Scientist: The target is an LPXTG cell wall anchor domain-containing protein: MRSSRGTPLAARAALAVTASAALTLGLATSASAASSTRTVTDGGTTYNLSLTSPATATAAGQVITVSGSGYNTGQGIYVGLCVVDGEQGANKPTPCLGGQDEDGSTGASHWVNNTFGGLFANSSKFGTGGTFSVRIYVKATLEDGSVCGQTVECAVVTRADHFDSADRKYDVHVPIAFQ

The starting minibinder is: MKNLPDEFEFEGLTYVLKERIEDPDEGTILIYDAKDKDGNIVDEDAAALFYDKDFGSFQSLFIK

The predicted pose of the binder on its target:
């Protein structure tokens, strides 16, 4: 029995379906998510950090949702768009877009802290399992005139808050491309 | 954070600057005590401004 004569033509018909899927992706306003993970030990406890944000954003400016899980709820963190250098934990992510947002009114950063979260407009506490879901403003051009993806490499990051600013354990980098 | 006063009034208390911690690499922290109308400190470390050079300003009234 020869059943092979129908299979090649069905494969060619599937190419038209894939072209339609590509057009759908090209017309959709939703961004694909990007995620990064990091395993760290602090005080004898292992944390499996996970950070997720859109893979792309509008270069002129956009509000994005950033979510995380597996964080140490005893360690407050900042969330924002920063210049990165090397692997997670190698170098402090800096400068960050939040420095242009001196009064916090643009929402270019968010503070997750179980002591102080919820007392400020751009702050919250961790949820169960060291989780958060926050909104931040991002754009490609930084305060010093640097441009993400052109003159510097940028990422959506978490970084230990100002109480532990030298601690690199909670640095997580999610790549972001500006369009 | 640049224009927070040395003193301000909120909900019947006077908040007076207690401590300014400046770090050129990390930012500025301003801490206030609350005083009643008689000048007595009724709450220490009652308000703060946290300014981080990378993440901006976070202001709080800790009493509430």
């Amino acid at each position: 029995m020869r059943s092979s004569r129908g299979t090649p033509l069905a494969a060619r018909a599937a190419l038209a379906v894939t072209a339609s899927a590509a057009l759908t992706l090209g017309l959709a306003t939703s961004a694909s998510a990007a995620s990064s993970t990091r395993t760290v030990t602090d005080g004898g406890t292992t944390y499996n950090l996970s950070l997720t944000s859109p893979a792309t954003a509008t270069a002129a400016g956009q509000v994005i949702t950033v979510s995380g899980s597996g964080y140490n709820t005893g360690q407050g963190i900042y969330v924002g768009l920063c210049v990165v250098d090397g692997e997670q934990g190698a170098n402090k992510p800096t400068p960050c877009l939040g420095g242009q947002d001196e009064d916090g009114s643009t929402g270019a950063s968010h503070w997750v802290n179980n002591t102080f979260g919820g007392l400020f407009a751009n702050s919250s506490k961790f949820g169960t399992g060291g989780t958060f879901s926050v909104r931040i403003y991002v754009k490609a051009t930084l305060e010093d005139g640097s441009v993400c993806g052109q003159t510097v490499e940028c990422a959506v990051v978490t970084r230990a808050d100002h109480f532990d600013s030298a601690d690199r354990k909670y640095d997580v980098h999610v790549p972001i491309a500006f369009q | 954070m640049k224009n927070l006063p040395d003193e301000f009034e909120f909900e019947g208390l006077t908040y007076v600057l207690k401590e300014r911690i400046e770090d050129p690499d990390e930012g500025t922290i301003l801490i206030y005590d609350a005083k009643d109308k008689d000048g007595n400190i009724v709450d220490e470390d009652a308000a703060a401004l946290f300014y981080d050079k990378d993440f901006g300003s976070f202001q709080s009234l800790f009493i509430k």

Colleague: All the structures and binding effects here are presumably reasonable computational predictions, not measurements.

Scientist: The starting binder has no reliable pose, so Q59, in its fifth strand, has no assignable partners. Does Q59L enhance predicted binding?

Colleague: Yes, greatly, and this mutant becomes the incumbent. L59 forms a backbone-to-backbone hydrogen bond with the target's A121. Glutamine could also make that bond, so leucine may help indirectly, by steadying the strand.

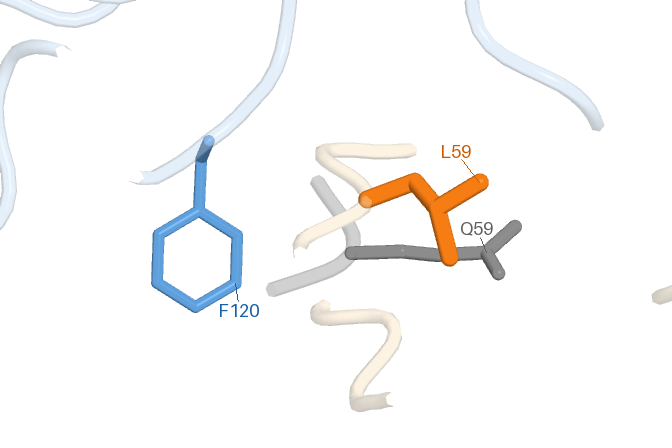
Q59L is shown near F120, with the old side chain gray, the new one orange and target residues blue. Only one of the repeated predictions is pictured each time, with dashes for its possible hydrogen bonds; the text counts only contacts that most of the models share.

Scientist: The binder's F50, in strand four, rests on target W111, F120 and H162. In strand five, S60 hydrogen-bonds to the target's L119 backbone and touches F120, while F62 has no steady partner. Would you expect F50L, S60R and F62I together to loosen the hold?

Colleague: Yes, the predicted hold loosens, so the incumbent stays. L50 keeps W111 and H162 but loses F120. R60 lies against L119 and F120 without the hydrogen bond, and I62 makes no lasting contact. Either loss could matter.

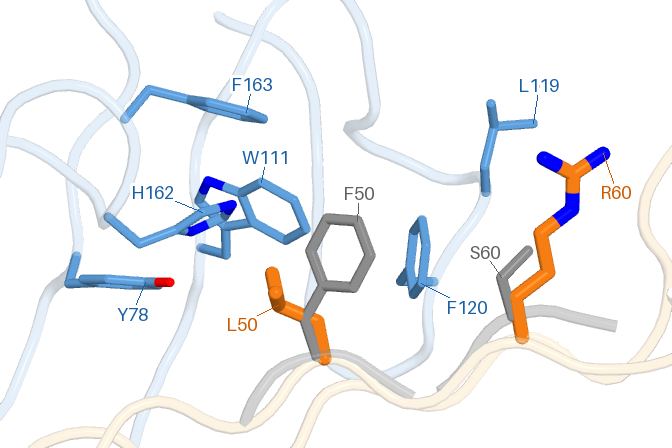
F50L and S60R are shown with target Y78, W111, L119, F120, H162 and F163.

Scientist: How would S60R alone, replacing the serine bonded to target L119, change the interaction?

Colleague: It would weaken it sharply, by prediction. R60 again trades the hydrogen bond for packing. Farther away, binder L4 loses target E102, and binder S57 loses its backbone bond to target D101, suggesting that the whole pose shifts.

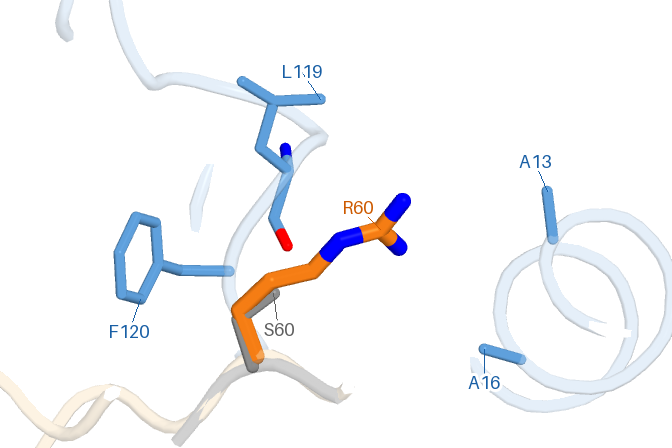
S60R is shown with target L119 and F120, the old binder laid onto the new pose.

Scientist: The binder's F58, in strand five, nestles among target Y78, S109, H110, W111, F120 and N122. True or false: relative to the incumbent, F58Y would favor binding.

Colleague: False; it is predicted to disfavor binding heavily, leaving no dependable pose. This partly aromatic site probably lacks room or a partner for the added hydroxyl.

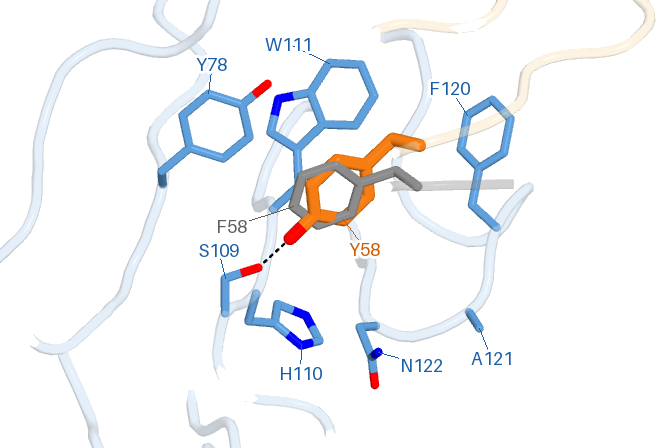
F58Y is shown with target Y78, S109, H110, W111, F120 and N122.

Scientist: The backbone of binder loop residue N3 bonds to target E102, and D52, in strand four, touches target Y78. F55, in strand five, contacts target Y78, V79, C82, C96, S109 and R159, with a backbone bond to S109. True or false: combining N3R, D52K and F55L strengthens binding.

Colleague: False; predicted binding gets much weaker, with no clear placement. Leucine may underfill the ring's site, or the added positive charge may be unwelcome, but these effects can't be separated.

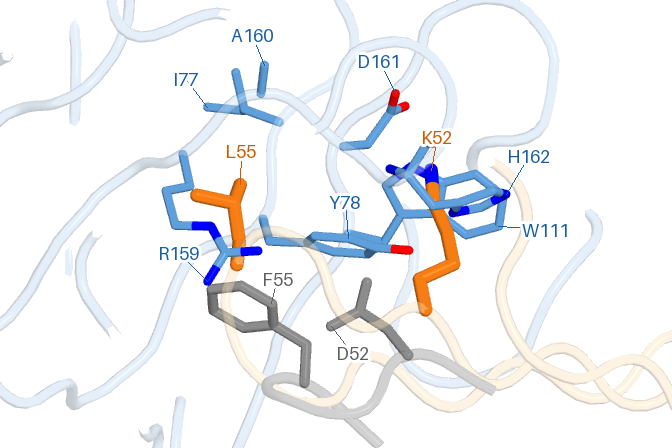
F55L and D52K are shown with target Y78, W111, R159 and H162, the mutant laid onto the earlier pose.

Scientist: D54, in a binder loop, makes a salt bridge with target R159 and hydrogen-bonds to T94 and the C96 backbone. Its own backbone pairs with the target's G98 and G99. Does D54L enhance binding?

Colleague: No, it greatly reduces predicted binding, and the pose becomes uncertain. Leucine is similar in size but can neither pair with arginine's charge nor accept side-chain hydrogen bonds, so it likely removes a polar anchor.

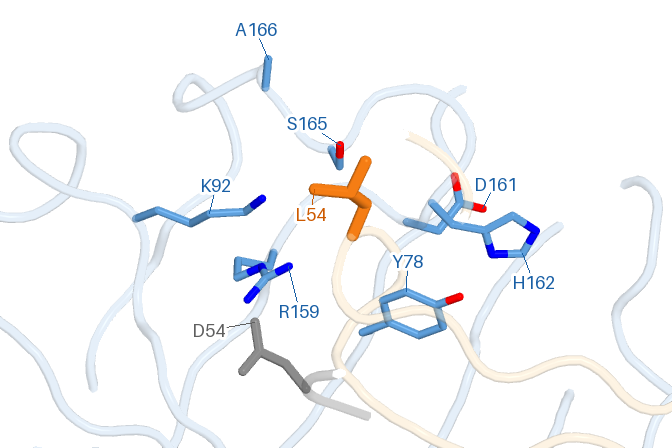
D54L is shown with target Y78, R159, D161 and H162, the mutant laid onto the earlier pose.

Scientist: The binder's E26, in strand three, grazes target H162, while F50 and F58 both lean on target W111 and F120. Would you expect E26D, F50L and F58L together to loosen the hold?

Colleague: Yes, it loosens drastically in the prediction, and no trustworthy pose emerges. Removing two rings may leave the target's aromatic patch poorly covered, though no single replacement can be blamed.

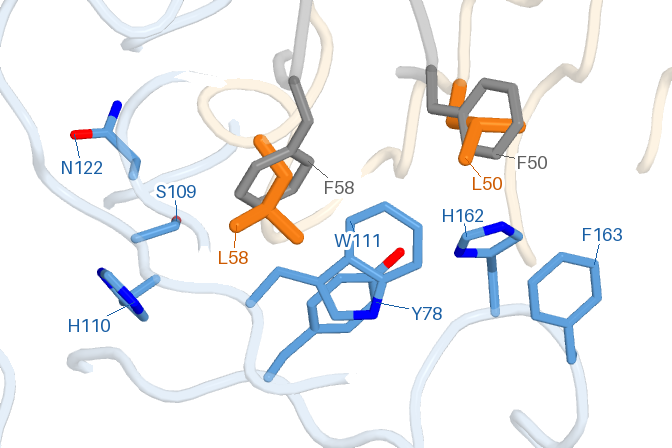
F58L and F50L are shown with target Y78, H110, W111, H162 and F163.

Scientist: The binder's A48, in strand four, only brushes target F120. How would A48N change the interaction?

Colleague: It would weaken it severely, according to the prediction, which no longer settles on a pose. So faint a contact doesn't explain that. Perhaps the larger, polar asparagine disturbs the binder's own sheet.

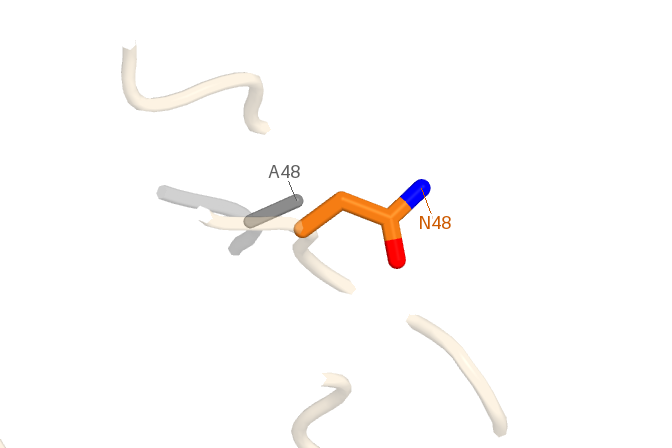
A48N is shown with no target residue close enough to draw.

Scientist: The binder's F10, in strand one, has no steady target contact. F50 still meets target W111, F120 and H162, and S60 bonds to target L119. True or false: relative to the incumbent, F10M, F50L and S60R together would favor binding.

Colleague: True, and by a wide predicted margin, so all three enter the new incumbent. M10 makes no steady contact, L50 sits on W111 and H162, and R60 on L119 and F120. The earlier mutant with F50L and S60R showed those same contacts, so they don't explain the gain. This one differs in having M10 and keeping F62, which may alter the binder's internal packing.

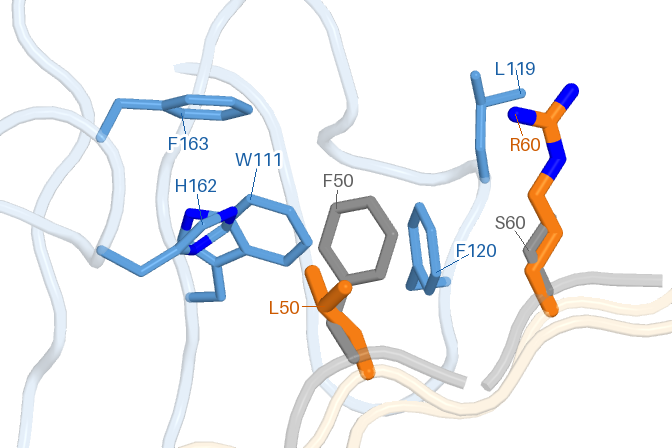
F50L and S60R are shown with target W111, L119, F120, H162 and F163.

Scientist: In this incumbent, F55 also reaches target G80, alongside Y78, V79, C82, C96, S109 and R159. True or false: F55D strengthens binding.

Colleague: False; computed binding gets far weaker, without a credible pose. Although R159 is nearby, a small charged group is probably a poor substitute for a ring against these largely nonpolar surfaces.

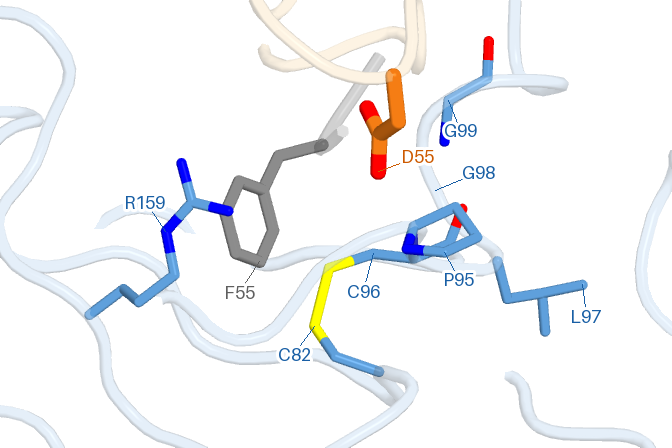
F55D is shown with target C82, C96, G98 and R159, the mutant laid onto the earlier pose.

Scientist: The binder's N3 holds target E102 through its backbone. Does N3H enhance binding?

Colleague: No, it reduces predicted binding, and the incumbent stands. H3 keeps the same bond, so the contacts leave the decline unexplained. Asparagine may better suit the loop's shape.

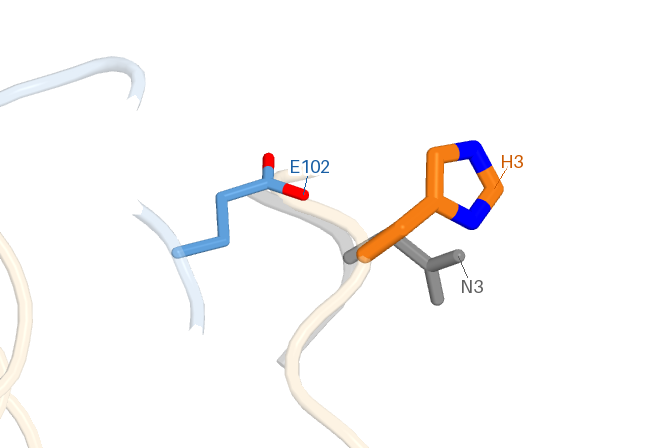
N3H is shown with target E102.

Scientist: Back to the binder's F55, set against target Y78, G80 and the cysteines C82 and C96. Would you expect F55Y to loosen the hold?

Colleague: Yes, the modelled hold loosens greatly, and the binder's position is unresolved. An aromatic ring alone seems insufficient: the site may be too snug or too nonpolar for a hydroxyl at the tip.

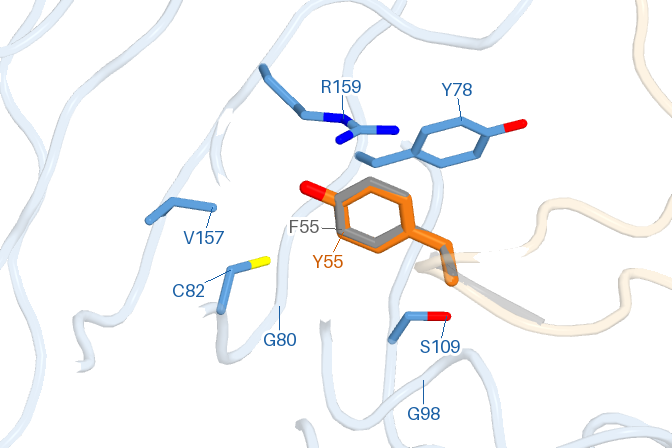
F55Y is shown with target Y78, G80, C82, S109 and R159.

Scientist: Binder N3 bonds to target E102, F55 occupies the site by target C82 and C96, and R60 lies on target L119 and F120. How would N3E, F55N and R60V together change the interaction?

Colleague: They would weaken it greatly, with no firm pose predicted. Losing phenylalanine is a plausible cause, given the single replacements at 55, but the other two changes may contribute.

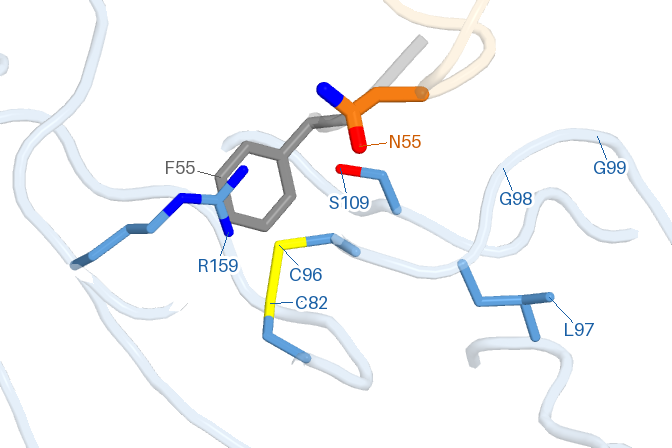
F55N is shown with target C82, C96, G98, S109 and R159.

Scientist: The binder's F58 still spans the target surface from Y78 to W111 and F120. True or false: relative to the incumbent, F58V would favor binding.

Colleague: False; it would strongly disfavor predicted binding, and no convincing pose remains. Valine suits strands, but is probably too short to reach the surfaces the ring covers.

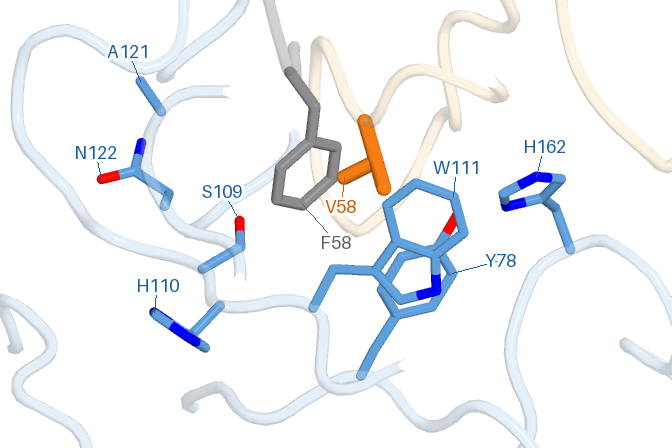
F58V is shown with target Y78, S109, H110, W111 and N122.

Scientist: F58 has the same target neighbors as before, but the incumbent now carries M10, L50 and R60. True or false: in this setting, F58Y strengthens binding.

Colleague: False; predicted binding again gets much weaker and the placement is unreliable. With tyrosine faring poorly in both settings and valine in this one, the site seems to select for phenylalanine's size and nonpolar edge.

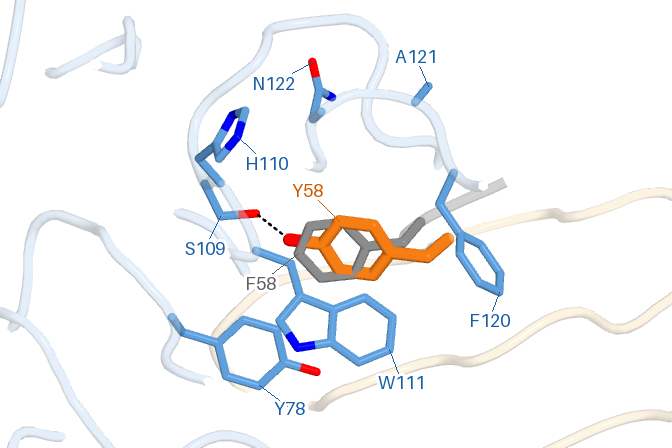
F58Y is shown with target Y78, H110, W111, F120 and N122.

Scientist: The binder's L59 pairs its backbone with target A121. Does L59E enhance binding?

Colleague: No, it reduces predicted binding steeply, leaving the pose undefined, as it is with the original glutamine. Both are polar, which suggests that a hydrophobic side chain helps hold this strand in position.

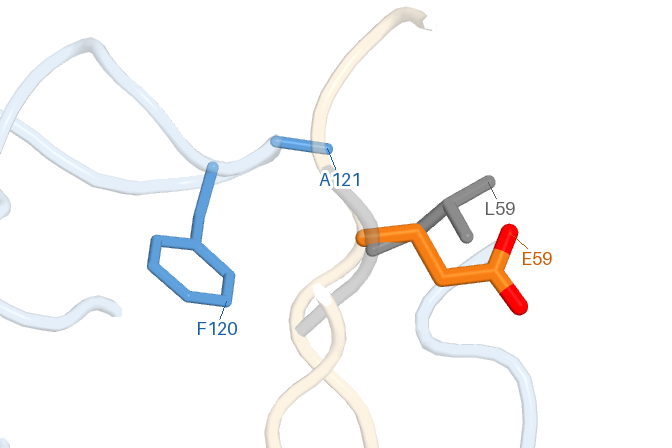
L59E is shown with target F120 and A121.

Scientist: The binder's E26 just skims target H162. Would you expect E26R to loosen the hold?

Colleague: No, the predicted hold tightens, and this mutant becomes the incumbent. R26 lightly touches both H162 and F163, too little to explain the gain fully. Its longer reach may help, as may a positive charge facing a target site with several acidic residues.

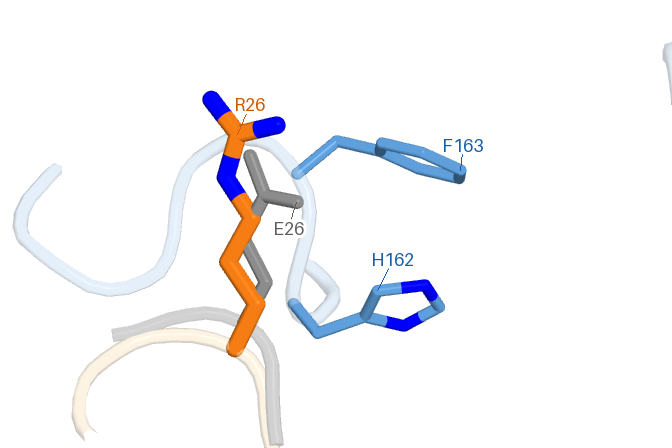
E26R is shown with target H162 and F163.

Scientist: Which design comes out best overall?

Colleague: That one, carrying F10M, E26R, F50L, Q59L and S60R. It has a confident modelled interface and far better predicted binding than the start. Its sequence is: MKNLPDEFEMEGLTYVLKERIEDPDRGTILIYDAKDKDGNIVDEDAAALLYDKDFGSFLRLFIK

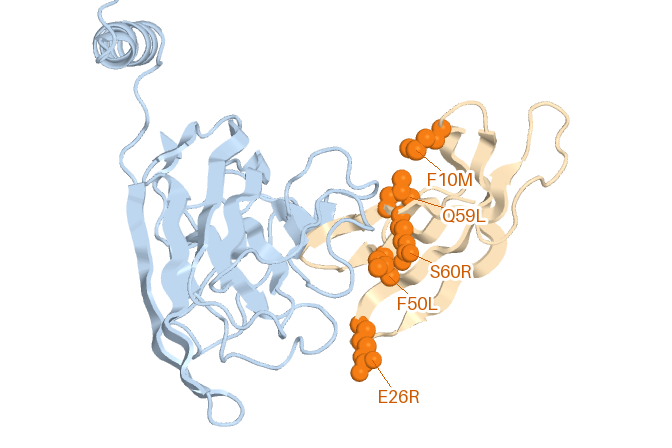
The final complex is shown with the target pale blue, the binder pale orange and the changed side chains as orange spheres.

Scientist: So what does this target want from a binder?

Colleague: The predictions favor an interface centered on binder positions 54 to 60. They call for aspartate at 54 to meet target R159 and T94, phenylalanine at 55 against target Y78, C82 and C96, and phenylalanine at 58 against target W111 and F120. Backbone bonds from binder G56, S57 and L59 to target G98, D101 and A121 secure that stretch, with leucine preferred at 59.

Around the edges, they favor asparagine at 3, alanine at 48 and arginine at 26. Leucine at 50 and arginine at 60 are favored only as a set with M10 and with F62 retained. Avoid shrinking either central phenylalanine or adding a hydroxyl to it, swapping D54 for a hydrophobic residue, or putting a polar side chain at 48 or 59.